The starting design is an antibody Fv directed at an AraC family transcriptional regulator from a Synechococcus strain, possibly at a single domain of that protein.

Target sequence: MDDLGRTIFSSRSSISQSCREQVGIGPMALLKQIRLQQVHHALRHREKRQLLACDTVQEVANHFGFHSRNHFARDYRNLFGEAPRQTLARSAA

Starting design: VH: QVQLVQSGAEVKKPGSSVKVSCKASGGTSKLSLYSWVRQAPGQGLEWMGGIEVDDGIANYAQKFQGRVTITADESTSTAYMELSSLRSEDTAVYYCARRWFSPETGRPSNIWGQGTMVTVSS VL: DIQMTQSPSTLSASVGDRVTITCRASQSIFNRLAWYQQKPGKAPKLLIYKVSNLQSGVPSRFSGSGSGTEFTLTISSLQPDDFATYYCQQIGARIQTFGGGTKVEIK

Predicted complex (target, then binder):
Amino acid sequence: MDDLGRTIFSSRSSISQSCREQVGIGPMALLKQIRLQQVHHALRHREKRQLLACDTVQEVANHFGFHSRNHFARDYRNLFGEAPRQTLARSAA
Amino acid sequence: QVQLVQSGAEVKKPGSSVKVSCKASGGTSKLSLYSWVRQAPGQGLEWMGGIEVDDGIANYAQKFQGRVTITADESTSTAYMELSSLRSEDTAVYYCARRWFSPETGRPSNIWGQGTMVTVSS
Amino acid sequence: DIQMTQSPSTLSASVGDRVTITCRASQSIFNRLAWYQQKPGKAPKLLIYKVSNLQSGVPSRFSGSGSGTEFTLTISSLQPDDFATYYCQQIGARIQTFGGGTKVEIK
């Protein structure tokens, strides 16, 4: 659990059960999905990247708590249907 | 030019809460980062938490998890920090800081509030 | 949280000296590090952003270098106005962290 998870999930077992009942997925999976959406948004918006002092895919991913390049790239492609670098390249135009 | 103006000094009893406000004079922007940093007398800077206004999600240093709440009101360009269950160790100057894009320059700008002294004494 | 180890904690120097302050991060922060100056009773002042980018109005005797986990702030020729406390800050993660500070005192 990273920073958002530490705020919301003080008892992992109890919170996991409540999250699955209300949202349909576990709290760790929901957190990851939110973070991937935030990465996607930052990769699309140059001003957001400048605000965050991030220039590269790796820096944006790291900002939102992704530290494993291989796991991040796989999960990103699974969710958005393209590689993170492809998303970034479109925003550079 | 643009300033961050914080609410006034406060004296609090242990166990109570304090809420400090931080108003930006430069108008509203979703592309803003507010941070709260405190400094106990004679000590270093301590980052407490921050909020990226566009997604509305606050993040907190582990030390303050469960005691601090940070919010931002876009319509008034005001950020808030509330610290609960106060102890004498929470006596400090509390600063807010903002990073945002100046509409006139189109470049990021970093500004700090004047600080708010919070004294916790029994 | 990423830990920032700043050294030295106190540094005695004379006007004209070259001063070097270091910060080490517990994991790579790439180039996402800032340096601040603080004088008693004042808010911190941003000096350098993203390792080496001097802020407007900051004298050119200040410079920053480093990448990954090791970073330095250098004052090439210390001036009377530079006696202050300096902090590094990692700015790459959403949870940010300051170093412990370096007080630069007159020798």

All structures and outcomes here are model predictions, and none comes from an experiment. Binder residues are marked heavy or light and numbered sequentially along each chain.

The Fv sits against the target's helices and an adjoining loop. Heavy E52 and D54 form salt bridges with target K48, while heavy L33 and CDR-H3 gather around target Q50 and L51. The light chain covers target A53, D55 and much of the stretch from Q58 to F64. Each design is made from the incumbent, the best so far, and compared with it.

## Heavy 31 and light 32

What happens with heavy L31→Q in CDR-H1 and light R32→K in CDR-L1?

Predicted affinity falls, and the start remains the incumbent. The glutamine keeps leucine's contact with target K48 but loses E47. The lysine trades hydrogen bonds to target N62 and the E59 backbone for one to the A53 backbone and salt bridges with D55 and E59. Light G92 also loses its bond to target H63. New charge pairs do not guarantee a gain, though neither edit can be blamed alone.

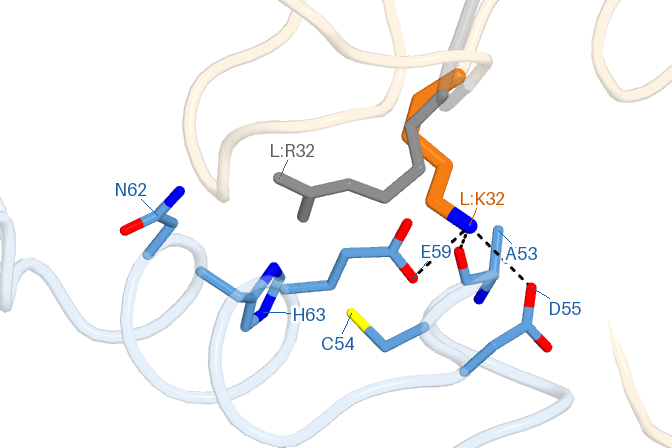
Light R32→K near target A53, D55, E59 and N62, with the old side chain gray, the new one orange and target residues blue. Here and below, any dashes link polar atoms that lie close in one sampled model; the text goes by what most predictions agree on, which may be fewer bonds.

## Heavy 55 and light 49

How does heavy D55→Y in CDR-H2 fare alongside light Y49→S in the framework?

Predicted affinity is about the same, so neither is kept. Where aspartate hydrogen-bonds to target Q38, the larger tyrosine bonds to the Q38 backbone and H41 and lies against Q38, K48 and F64. The small serine gives up contact with target A53. Gain and loss may cancel, or both may matter little.

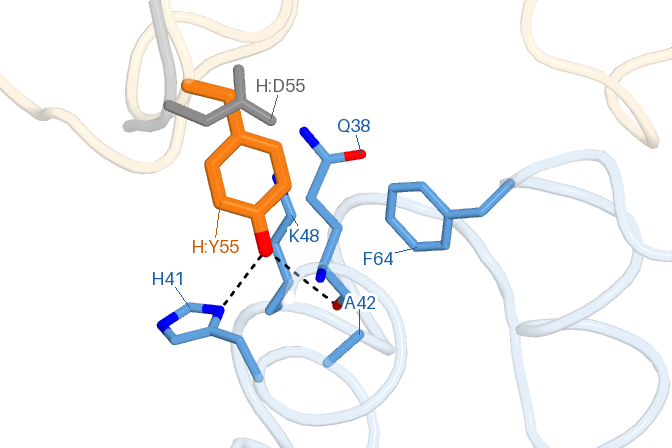
Heavy D55→Y among target Q38, H41, K48 and F64.

## Light 31

What does light N31→K in CDR-L1 do?

It leaves predicted affinity essentially unchanged, and the incumbent stays. Asparagine and lysine both merely graze target E59, so the added positive charge apparently finds no steady partner.

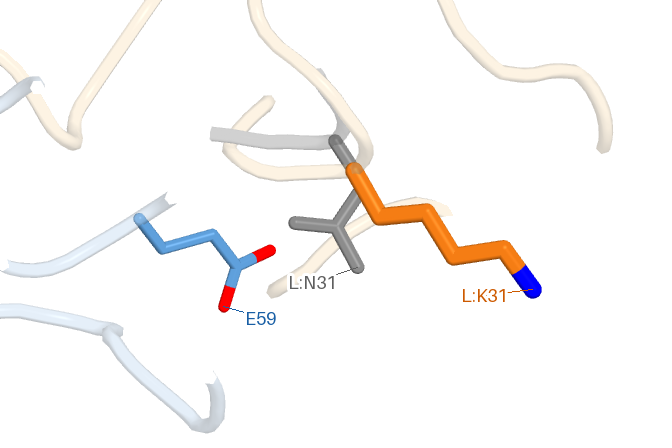
Light N31→K beside target E59.

## Light 32

What follows from shortening a CDR-L1 side chain with light R32→S?

Predicted affinity holds level, and the edit is set aside. Serine loses arginine's hydrogen bonds to target E59 and N62 and scarcely reaches A53 or E59. Light K50, however, gains a salt bridge to target E59, which may compensate.

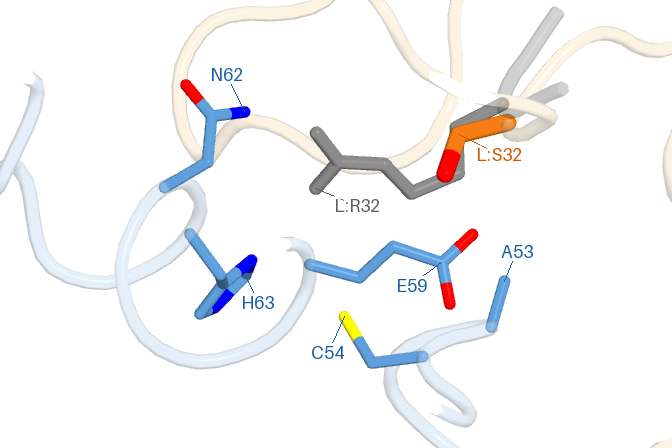
Light R32→S near target A53, E59 and N62.

## Heavy 101

How does CDR-H3 respond to heavy F101→H?

There is little change in predicted affinity, and the incumbent stands. Phenylalanine rests on target E47 and Q50, whereas histidine keeps only Q50 and adds a hydrogen bond to its backbone. That bond may offset lost packing, which includes heavy L31 against target K48 and heavy R99 against target L51.

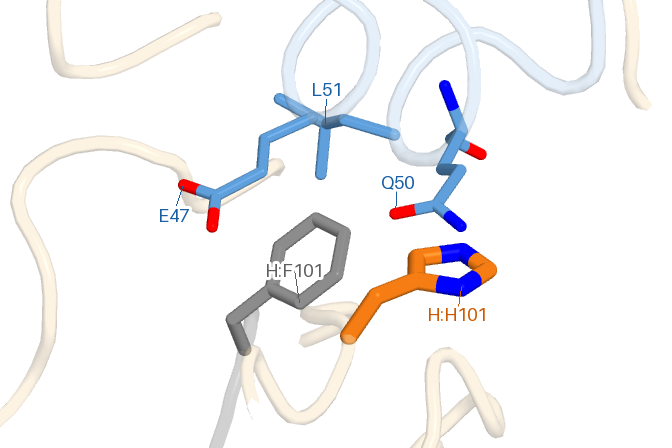
Heavy F101→H with target E47, Q50 and L51.

## Heavy 99 and light 92

What comes of heavy R99→Y in CDR-H3 with light G92→T in CDR-L3?

The pair is predicted to diminish binding and is dropped. Tyrosine still touches target L51 but lacks arginine's hydrogen bonds to the Q50 and L51 backbone. Threonine loses glycine's backbone bond to target H63, and light R32 lets go of target N62. Lost hydrogen bonding is a plausible cause, with each edit's share unknown.

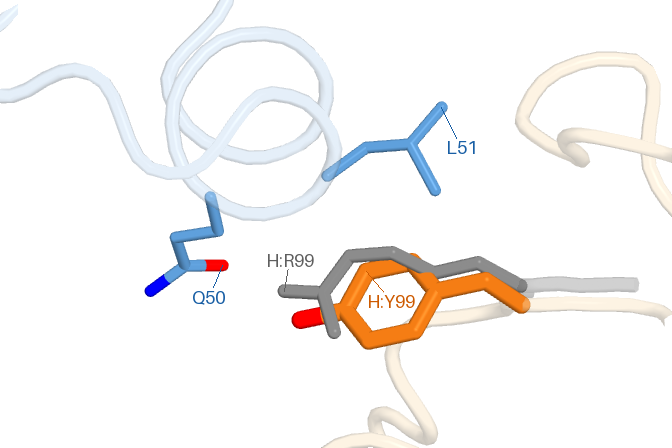
Heavy R99→Y beside target Q50 and L51.

## Heavy 59

What is the effect of heavy N59→Y in CDR-H2?

Predicted affinity rises, and this design becomes the incumbent. Neither residue touches the target steadily, so direct contacts do not explain the gain. Elsewhere, light R32 exchanges its bond to target N62 for a salt bridge with E59 and bonds to the L52 and A53 backbone. Light F30 loses target E59, and light G92 its bond to target H63. The tyrosine may act indirectly, by shifting how the Fv sits.

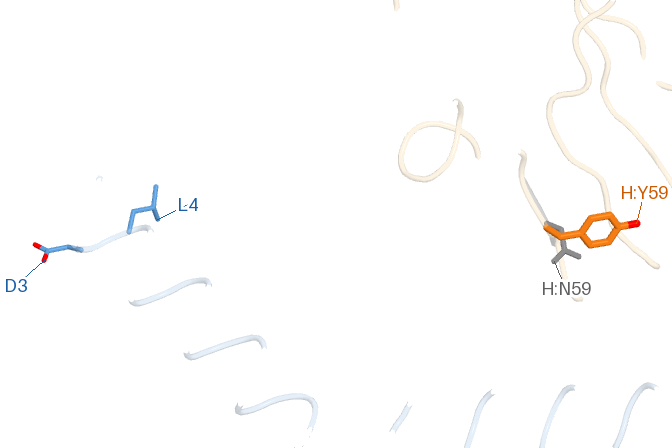
Heavy N59→Y with target D3 and L4.

## Light 30

With heavy Y59 in place, what does light F30→S in CDR-L1 do?

Predicted affinity hardly moves, and the edit is not retained. Phenylalanine leans on target Q58, while serine makes no lasting contact, suggesting that the ring contributes little here.

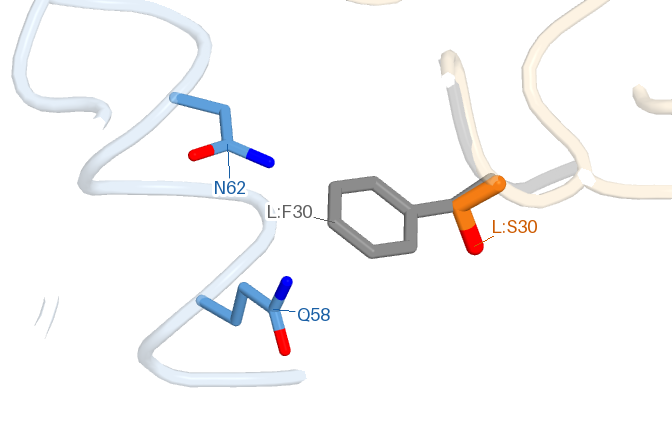
Light F30→S near target Q58 and N62.

## Light 30 and 93

What about light F30→L together with light A93→S in CDR-L3?

This pair is predicted to boost binding, and both edits join heavy Y59 in the incumbent. Leucine reaches target E59 as well as Q58, perhaps fitting their aliphatic stems better than a flat ring does. Serine, like alanine, only brushes target N62 and H63. The visible change is at the leucine, but the credit belongs to the pair.

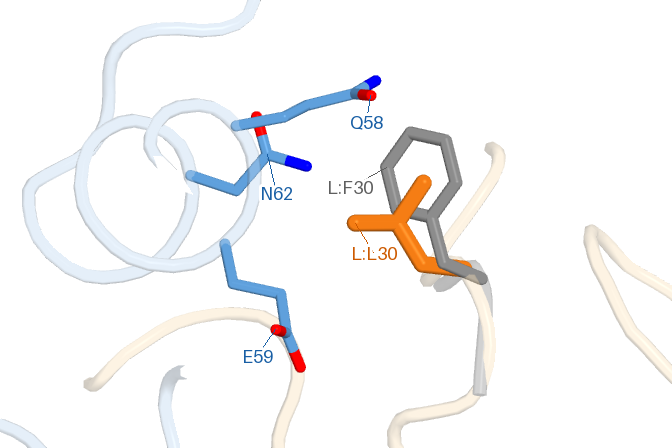
Light F30→L with target Q58, E59 and N62.

## Heavy 33 and 52

How do heavy L33→Y in CDR-H1 and heavy E52→D in CDR-H2 fare together?

Predicted affinity is far lower, and both are discarded. Tyrosine largely loses leucine's hydrophobic contact with target L51. Aspartate keeps the salt bridge to target K48 but loses the hydrogen bond to H63, probably because it is shorter than glutamate. Light R32 and R94 also lose their polar links to target E59 and Q38, respectively. New contacts elsewhere with target H41, Q38 and Q50 evidently do not compensate.

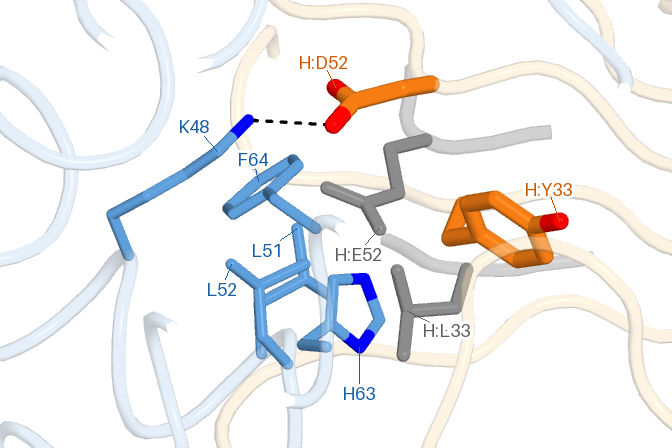
Heavy E52→D and L33→Y among target K48, L51, L52 and H63.

## Heavy 101 and light 94

What results from heavy F101→Y in CDR-H3 and light R94→I in CDR-L3?

Predicted affinity is lower, so the incumbent stays. Tyrosine keeps target Q50 and L51 and adds E47. Isoleucine preserves the backbone bond and packing with target H63, but loses arginine's hydrogen bond to Q38 and contact with F64. Although heavy Y59 picks up target Q38, the isoleucine seems the likelier cause; the pairing leaves this unproven.

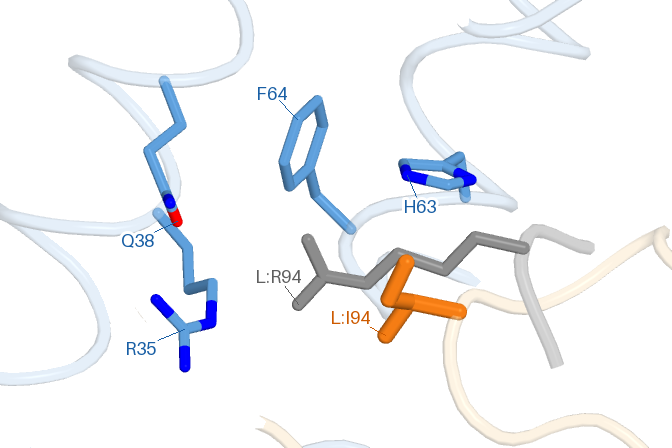
Light R94→I near target R35, Q38, H63 and F64.

## Heavy 54

What does heavy D54→G in CDR-H2 change?

Predicted affinity falls sharply, and the aspartate is kept. Glycine has no side chain to rest against target K48 or pair with its charge. Heavy F101 also loses target L51, and light R94 comes near the like-charged target R35. This lone edit suggests that the salt bridge matters greatly, though a more flexible loop could contribute.

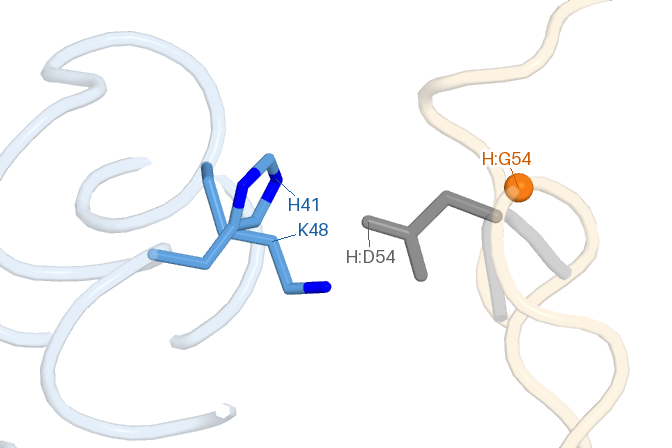
Heavy D54→G beside target H41 and K48.

## Heavy 31 and 101

Where do heavy L31→Y in CDR-H1 and heavy F101→Q in CDR-H3 lead?

Predicted affinity stays roughly level, and neither is carried forward. Tyrosine retains leucine's contact with target E47, adds K48 and hydrogen-bonds to H41. Glutamine keeps target Q50 but loses the ring's hydrophobic contact with L51. The effects may balance.

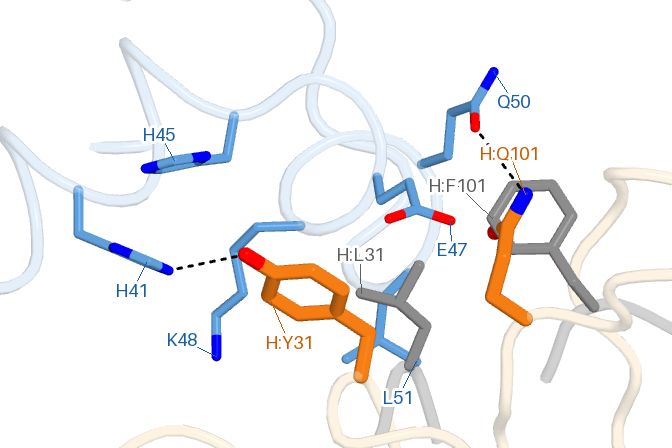
Heavy L31→Y and F101→Q among target H41, E47, K48, Q50 and L51.

## Heavy 59 and light 30

What happens when the CDR-H2 reversion heavy Y59→N accompanies light L30→Y in CDR-L1?

Together they are predicted to diminish binding, leaving the incumbent in place. Light Y30 touches target E59 but loses leucine's contact with Q58. Heavy 59 has no steady contact either way, yet light R32 loses its salt bridge to target E59 and light R94 approaches target R35. Undoing the earlier tyrosine gain plausibly contributes, but either edit could be responsible.

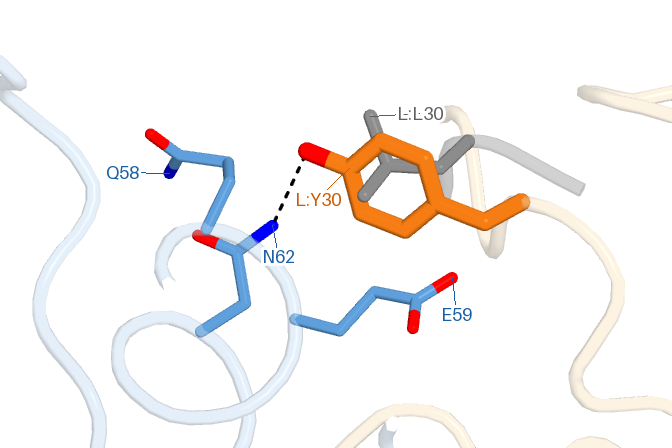
Light L30→Y with target Q58, E59 and N62.

## Heavy 57 and light 94

How does heavy I57→Y in CDR-H2 fare with light R94→K in CDR-L3?

Predicted affinity falls, and neither edit is adopted. Isoleucine skims target I34 and Q38, and tyrosine skims only Q38. Lysine keeps the positive charge and the contacts with target H63 and F64 but loses the hydrogen bond to Q38. Light I94 lacks that bond too, which suggests a role for arginine's guanidinium group, although neither replacement is tested alone.

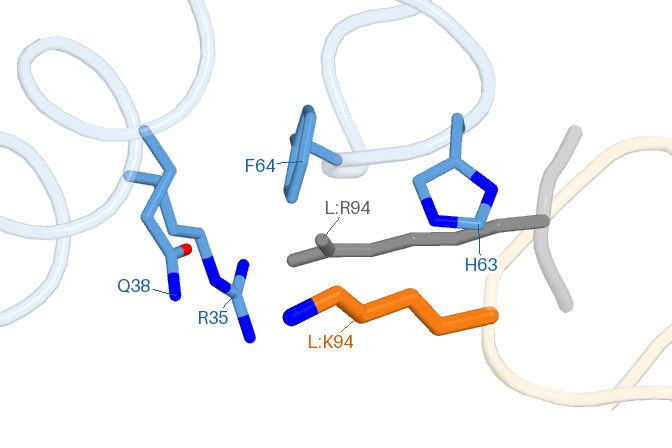
Light R94→K near target R35, Q38, H63 and F64.

## The overall best

The best design carries heavy N59→Y, light F30→L and light A93→S. Its predicted affinity is far higher than the start's, and its interface is modelled with confidence.

Final design: VH: QVQLVQSGAEVKKPGSSVKVSCKASGGTSKLSLYSWVRQAPGQGLEWMGGIEVDDGIAYYAQKFQGRVTITADESTSTAYMELSSLRSEDTAVYYCARRWFSPETGRPSNIWGQGTMVTVSS VL: DIQMTQSPSTLSASVGDRVTITCRASQSILNRLAWYQQKPGKAPKLLIYKVSNLQSGVPSRFSGSGSGTEFTLTISSLQPDDFATYYCQQIGSRIQTFGGGTKVEIK

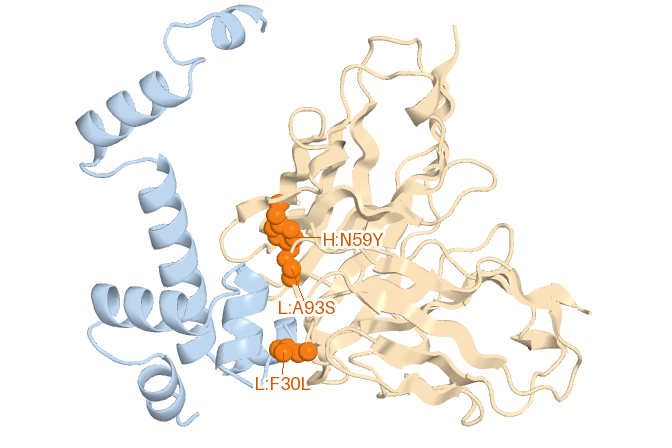
The whole final complex, with the target pale blue, the binder pale orange and side chains that differ from the start as orange spheres.

Against this target, the predictions favor acidic side chains around target K48: most clearly aspartate at heavy 54, along with a glutamate at heavy 52 long enough to reach target H63. Paired edits suggest keeping leucine at heavy 33 against target L51, arginine at heavy 99 for the target Q50 and L51 backbone, glycine at light 92 beside target H63, and arginine at light 94 spanning target Q38, H63 and F64.

The predictions also favor tyrosine at heavy 59, despite its lack of steady contact, and leucine at light 30 together with serine at light 93. Light 31, light 32 and heavy 101 each tolerate a lone substitution in the starting design. The predictions argue against removing or shortening the acids at target K48, or giving up the arginine hydrogen bonds of heavy 99 and light 94. A larger ring or a conserved charge is no assurance of higher predicted affinity.